Minibinder designs against a GyrI-like domain protein

A helix-borne tryptophan, flanked by other aromatic and acidic side chains, marked the site on the target, a GyrI-like small molecule binding domain-containing protein from Paenibacillaceae. Nothing was measured in a lab: all structures and outcomes were computed.

Target: MQKSIAVELVEVAPFKALAVRTGMTPDKSGTRVAWSTLTAQVPLKDARLTDGPSAYVFIPQEQWSKQVDTLWVGLAVHEFGDVPDGIETLEVCGGLCASARVYGNEVHMWRVYDAMFAWLEQSPDYELDRREGVFGMETFPLEPLNALTIPYTEIETFDFTMLYPVRKKSGF

Starting binder, 78 residues: SAEALEREIEELEADGDPDPELARRGVQLALRVQAAAAQADEDDPEYPRLRRILRRIKRFLSRFFFMGYNALIDDDDN

A model of the two together, with the target as the first chain:
Amino acid sequence: MQKSIAVELVEVAPFKALAVRTGMTPDKSGTRVAWSTLTAQVPLKDARLTDGPSAYVFIPQEQWSKQVDTLWVGLAVHEFGDVPDGIETLEVCGGLCASARVYGNEVHMWRVYDAMFAWLEQSPDYELDRREGVFGMETFPLEPLNALTIPYTEIETFDFTMLYPVRKKSGF
Amino acid sequence: SAEALEREIEELEADGDPDPELARRGVQLALRVQAAAAQADEDDPEYPRLRRILRRIKRFLSRFFFMGYNALIDDDDN
Repeated sequence: MQKSIAVELVEVAPFKALAVRTGMTPDKSGTRVAWSTLTAQVPLKDARLTDGPSAYVFIPQEQWSKQVDTLWVGLAVHEFGDVPDGIETLEVCGGLCASARVYGNEVHMWRVYDAMFAWLEQSPDYELDRREGVFGMETFPLEPLNALTIPYTEIETFDFTMLYPVRKKSGF
Repeated sequence: SAEALEREIEELEADGDPDPELARRGVQLALRVQAAAAQADEDDPEYPRLRRILRRIKRFLSRFFFMGYNALIDDDDN
């Protein structure tokens, strides 16, 4: 049975992240290399990590209308602490986000993206927040399978949540 | 046909700056090509072409921010 696809508005609390920046590359090397770099310096048992940590992909929202060429792979932390070389700090403002969960195969994932794009296009009240410093986010569990550690073609079930900052449209 | 689908991705690639409508057209084209490839037998002469078109669409969609790891091209989509 195909699950109903719902786009919801959620409030995301501000948080801190330790992250590795990478360029968008067609061969998948960027995000996996960034994750490996991050976890070599910030192991998953690191005391700075929030409870039950999830991985994040952060993309500047201003890239939405342009080619995405830079992203960060990160982990949420209580405090930055000592920051190793090659690791960046992000202060994520949070705020109101359009949210949708992907849990399914590749075709289902594409349908969730279509639903999100349709929601953004058709919303009478909300639009993407494209201000400088605003990050769109895709977050995913580290268990049972962390997609950042395996080739794309080996992912049978995608499990992640889209969190795209929005703001109320200006009235006319 | 595979030729028609290939022409559609060429038109999308030629459009100006991405916006939600362009991204949505790309996703919908991907769904159509995926369905066509799923219906083809693996020994159908058009199957390899449909797979290449799908990979090209995925590369186009990597221009949009939702696709960090799920829009990357890989060899199994050849």

At the start, the binder's second helix lay along the target helix bearing W110, D114, F117 and E121. Its third helix led into a loop that reached target I59, W64 and F158. Each design made swaps in the incumbent, the best binder so far.

Design 1. With Y69I, the binder was predicted to bind about as tightly as before. The loop tyrosine had rested against target A147 and F158, while isoleucine only grazed target W110 and Y152. The pose shifted and binder M67 reached target V57, perhaps offsetting the loss. The starting binder remained the incumbent.

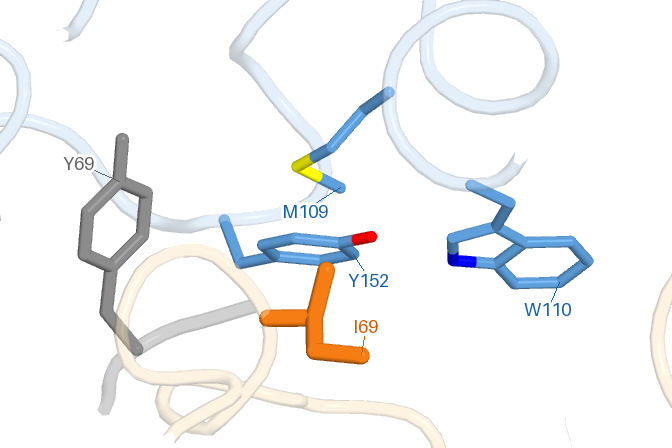
Y69I near target M109, W110 and Y152, with the old binder laid onto the new pose, old side chain gray, new orange and target residues blue. Only one of the repeated predictions is pictured each time, with dashes for its possible hydrogen bonds; only those that persist from model to model count as bonds in the text.

Design 2. Predicted affinity after D17E+L31I+L61K+L72F stood far below the incumbent's, and the binder could not be placed reliably. Binder L31 had sat against target V107, W110 and R111, while the other positions had made little or no contact. No single swap could be blamed, and all were dropped.

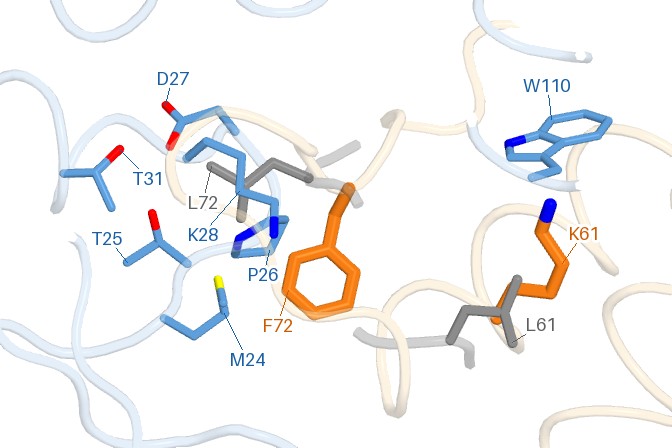
L72F and L61K near target M24, K28, T31 and W110.

Design 3. Computed against the incumbent, P18L+R24Y+L31R+Q34R was strongly negative for binding and was discarded. No dependable complex emerged. The swaps removed binder R24's salt bridges to target D114 and E121, put charges beside target V107 and W110, and replaced the proline touching target K66. Any of these could have contributed.

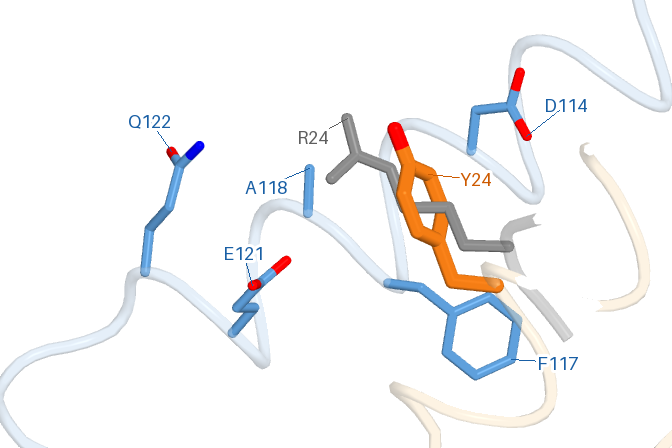
R24Y near target D114, F117, A118 and E121.

Design 4. When E21R+Q34R+R63M was made, predicted recognition of the target continued essentially unaltered. Binder R34 gained a salt bridge to target E106, R21 still only skimmed target E121, and M63 kept the backbone hydrogen bond to target V68, which needs no particular side chain. In the shifted pose, binder F65 traded target I59 and W64 for F117. The incumbent stayed.

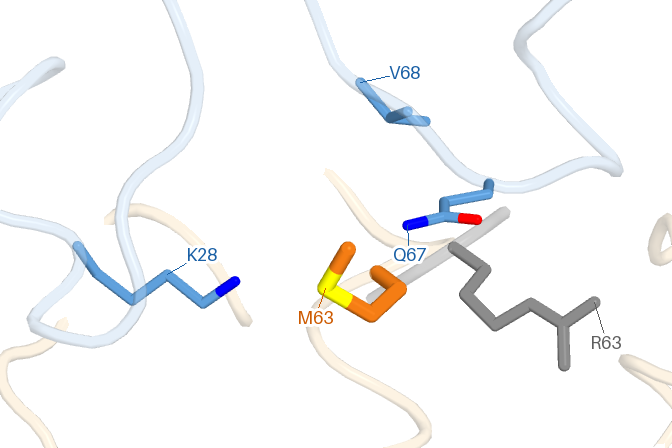
R63M near target K28, Q67 and V68.

Design 5. Predicted affinity for the A23Y+R24Y+F65Q+D74L variant fell steeply, leaving no trustworthy pose and nothing to keep. Binder F65 had nestled among target I59, Q61, W64 and V68, a largely nonpolar patch that may suit glutamine poorly. However, R24 also lost its charge, and a bulky ring replaced A23 against target F117, so the cause was unresolved.

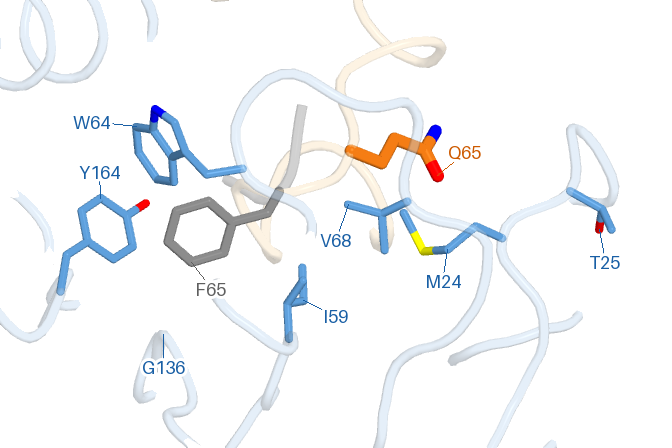
F65Q near target I59, W64, V68 and Y164.

Design 6. With L31Y+R63H+N70H+D76E, the binder was predicted to bind far less tightly, and the incumbent stood. Binder N70 and D76 had been marginal contacts, and methionine had already replaced R63 without evident cost. Crowding by Y31 at target W110 was plausible, but there was no reliable complex in which to check.

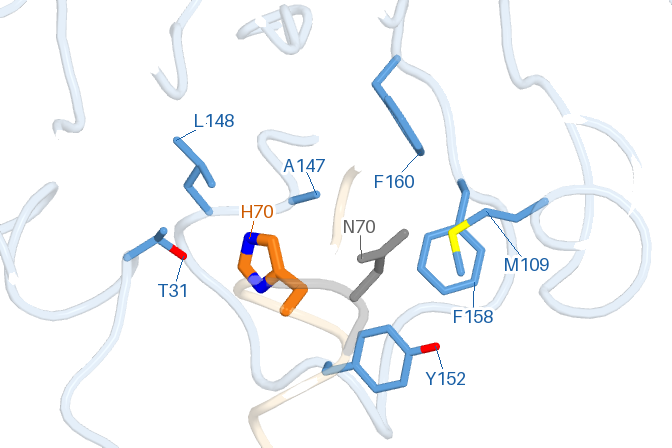
N70H near target M109, A147, Y152 and F158.

Design 7. Modelled affinity after D17E+F64H+F66N stood above the incumbent's, and the swaps were carried forward. Binder F66 had leaned on target Y113 and F117. In a shifted pose, N66 instead lay against target I59 and W64 and hydrogen-bonded to Q61, the P60 backbone and, through its own backbone, Y164. Binder H64 made only faint contacts and E17 none that held. The polar network was a likely contributor, though it was never isolated.

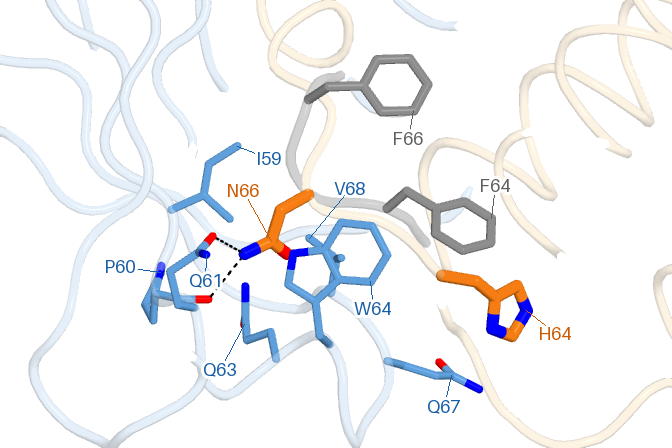
F66N and F64H near target I59, P60, Q61 and W64, with the old binder laid onto the new pose.

Design 8. Computed against the incumbent, I73E was positive for binding and was kept. The loop isoleucine had had no steady partner, whereas glutamate settled against target S29. A polar side chain probably suited this polar target loop better, although that contact gave only a partial explanation.

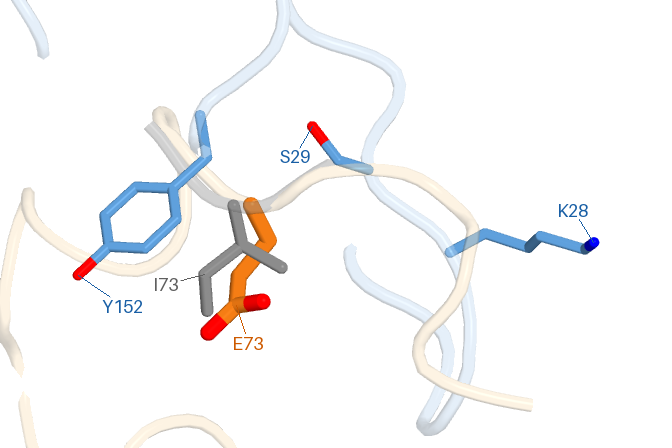
I73E near target K28, S29 and Y152.

Design 9. When E21S+R24Y+R63A+N66T was made, predicted recognition deteriorated sharply, with no credible placement. E21S removed a like-charge pairing with target E121, but R24Y gave up the salt bridges, and the shorter threonine may not have reproduced binder N66's hydrogen bonds. The set was rejected.

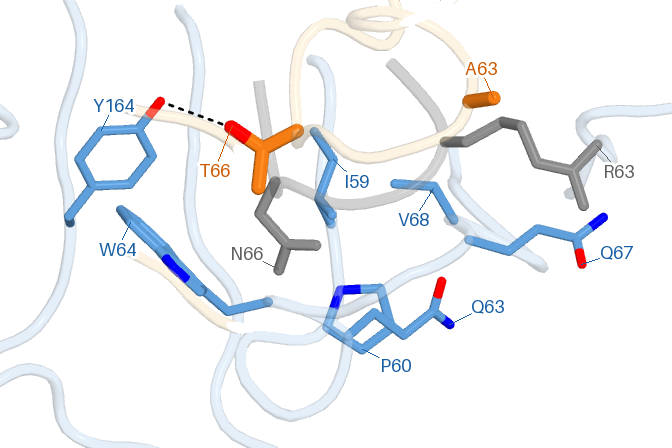
N66T and R63A near target I59, P60, W64 and V68.

Design 10. Predicted affinity for the E21R+V27A+Y69W+L72G variant dropped a long way, and the incumbent stayed. Binder V27 had touched target W110, Y113, D114 and F117, but alanine reached only D114. Glycine gave up binder L72's place among target F140, A147, Y152 and F158, and W69 moved toward that patch, leaving target W110 and Y113. Lost nonpolar packing probably outweighed any relief of repulsion at binder position 21.

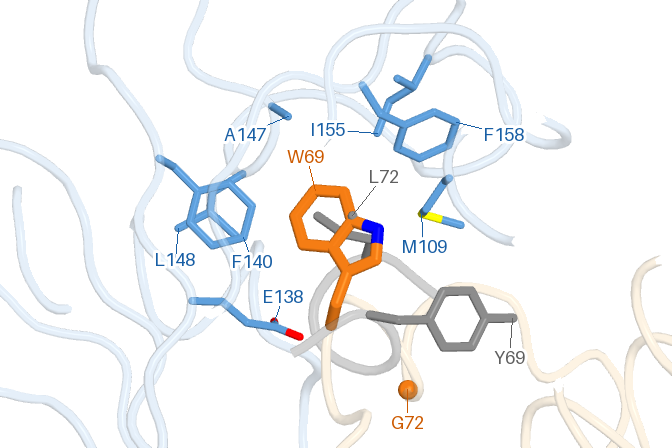
Y69W and L72G near target M109, F140, A147 and F158.

Design 11. With R24Y alone, the binder was predicted to bind much less tightly, so arginine stayed. Tyrosine still touched target D114 and F117 but could not form the salt bridges to D114 and E121. Binder P20 and V27 also lost contacts, and new ones at target W110 did not compensate. The charge appeared important, which may also have accounted for designs 3, 5 and 9.

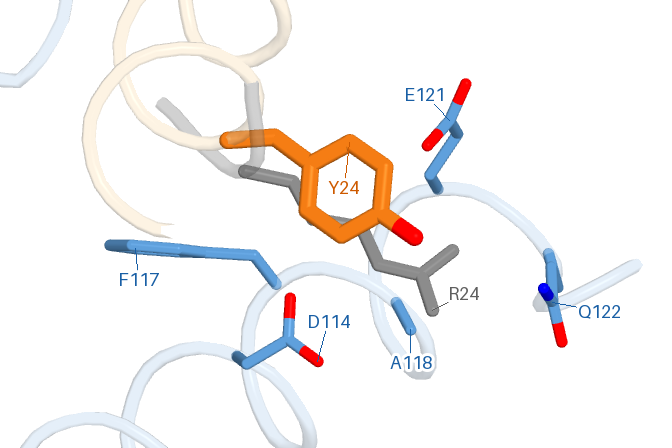
R24Y near target D114, F117, A118 and E121.

Design 12. Predicted affinity after A23S+R24M+L31W+F65V stood well below the incumbent's, and no pose was convincing. Methionine, like tyrosine, offered no charge to target D114 and E121. The other swaps altered nonpolar contacts with target F117, W110 and W64, so the blame could not be divided. None was kept.

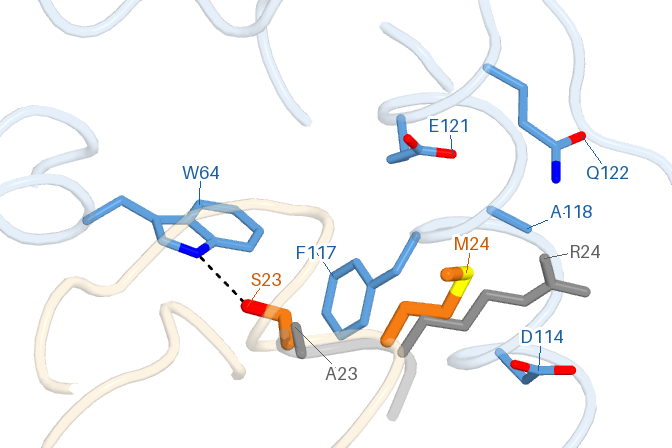
R24M and A23S near target W64, D114, F117 and E121.

Design 13. Computed against the incumbent, P18S+M67K+N70V+E73H was heavily negative for binding and was set aside, with the binder's position left uncertain. Binder M67 had lain among target W110, Y113 and F117, where burying a lysine's charge could be costly. The glutamate gained in design 8 was lost at the same time.

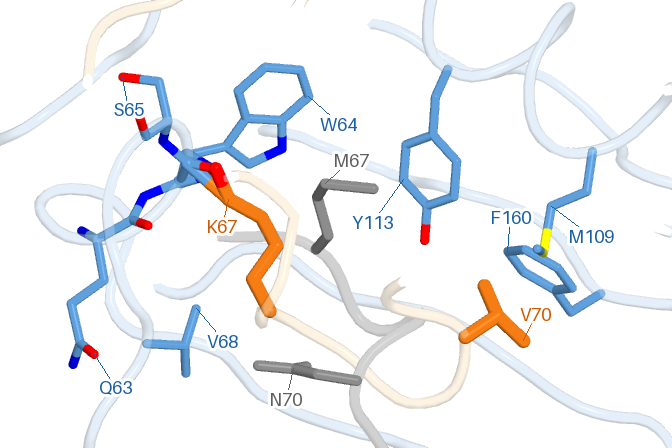
M67K and N70V near target W64, V68, M109 and Y113.

Design 14. When P20V+Q34L+L61F was made, modelled recognition stayed about level, and the incumbent was retained. Binder V20 added target F117 to the proline's contacts. Binder L34 exchanged a hydrogen bond to target E106 for contact with W110, which F61 touched just as leucine had. Binder N66 lost its hydrogen bonds to target P60 and Q61, possibly cancelling the nonpolar gains.

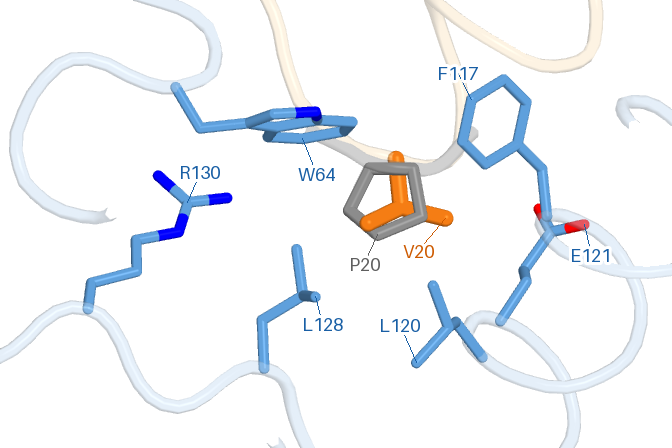
P20V near target W64, F117, L120 and E121.

Design 15. Predicted affinity for the P18F+P20V+A40V+G68P variant went up, making it the incumbent. Binder F18 reached target W64 as well as S65, V20 again added target F117, and V40 stayed clear of the interface. Binder P68 traded glycine's backbone hydrogen bond to target E138 for contact with W110, and N66 took up E138 as the pose shifted. Extra aromatic contact or a stiffer loop may have helped, but no swap was tested alone.

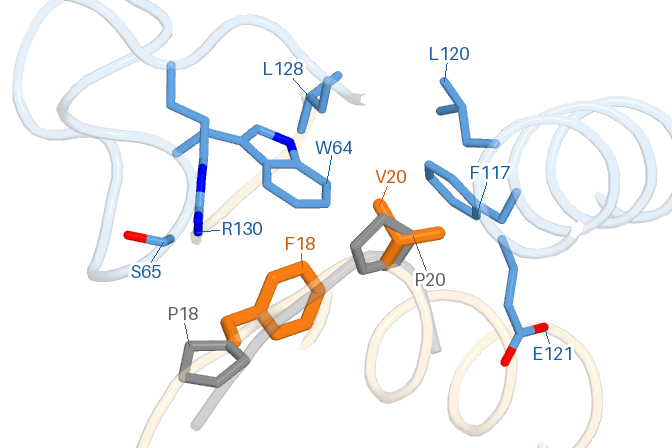
P20V and P18F near target W64, S65, F117 and L120.

Design 16. With Q34L+R63E+Y69I+N70A, the binder was predicted to bind more tightly, and the swaps were kept. Binder L34 lay against target E106, V107 and W110, which glutamine had only brushed. Binder I69 met target M109, W110 and Y113, whereas tyrosine had touched P26. Binder A70 moved from target E106 and Y152 to M24, and E63 kept the backbone bond to target V68. The pose shifted, and binder R51 replaced K58 as target E106's salt-bridge partner. Y69I and Q34L had each appeared in level designs, so any benefit probably depended on their surroundings.

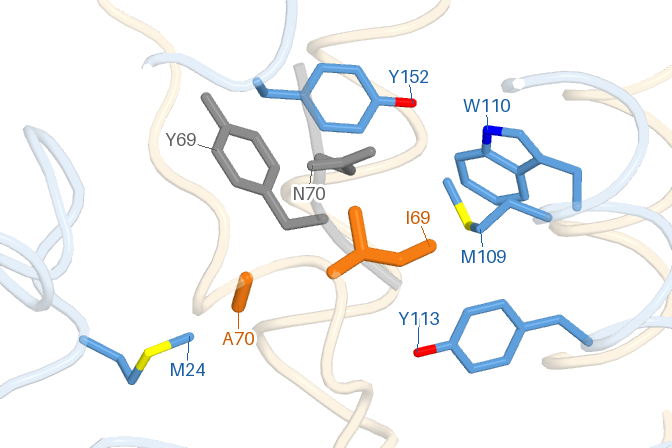
Y69I and N70A near target M24, M109, W110 and Y113, with the old binder laid onto the new pose.

Design 16 was the best overall, with a confidently modelled interface and predicted binding far above that of the start.

Final binder: SAEALEREIEELEADGEFDVELARRGVQLALRVLAAAAQVDEDDPEYPRLRRILRRIKRFLSEHFNMPIAALEDDDDN

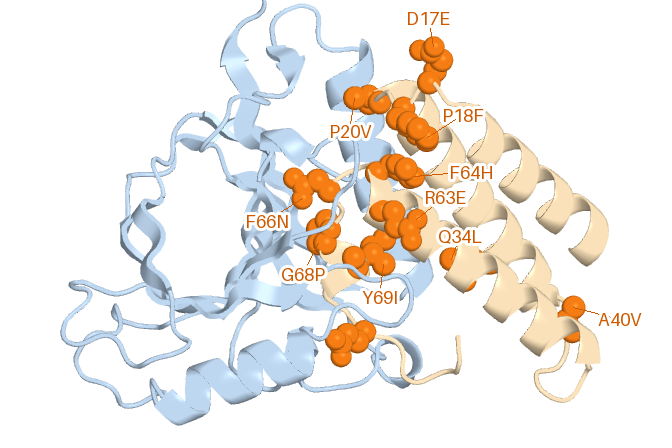
The final complex, target pale blue and binder pale orange, with side chains that differ from the start as orange spheres.

The predictions favored arginine at binder position 24, bridging target D114 and E121, and a polar glutamate at 73. These had the clearest support, from single swaps. They also favored nonpolar cover for target W110, Y113 and F117, supplied by binder V20, A23, V27, L31, L34, M67 and I69. In the binder's loop, the best model used asparagine at 66 to hydrogen-bond with target Q61, and leucine at 72 against target F140, Y152 and F158. Position 63 bonded through its backbone and accepted varied side chains.

The main thing to avoid was losing the charge at binder position 24. On weaker evidence from combined swaps, the predictions also disfavored replacing L31, shrinking V27 or L72, and putting polar or charged side chains at 65 or 67.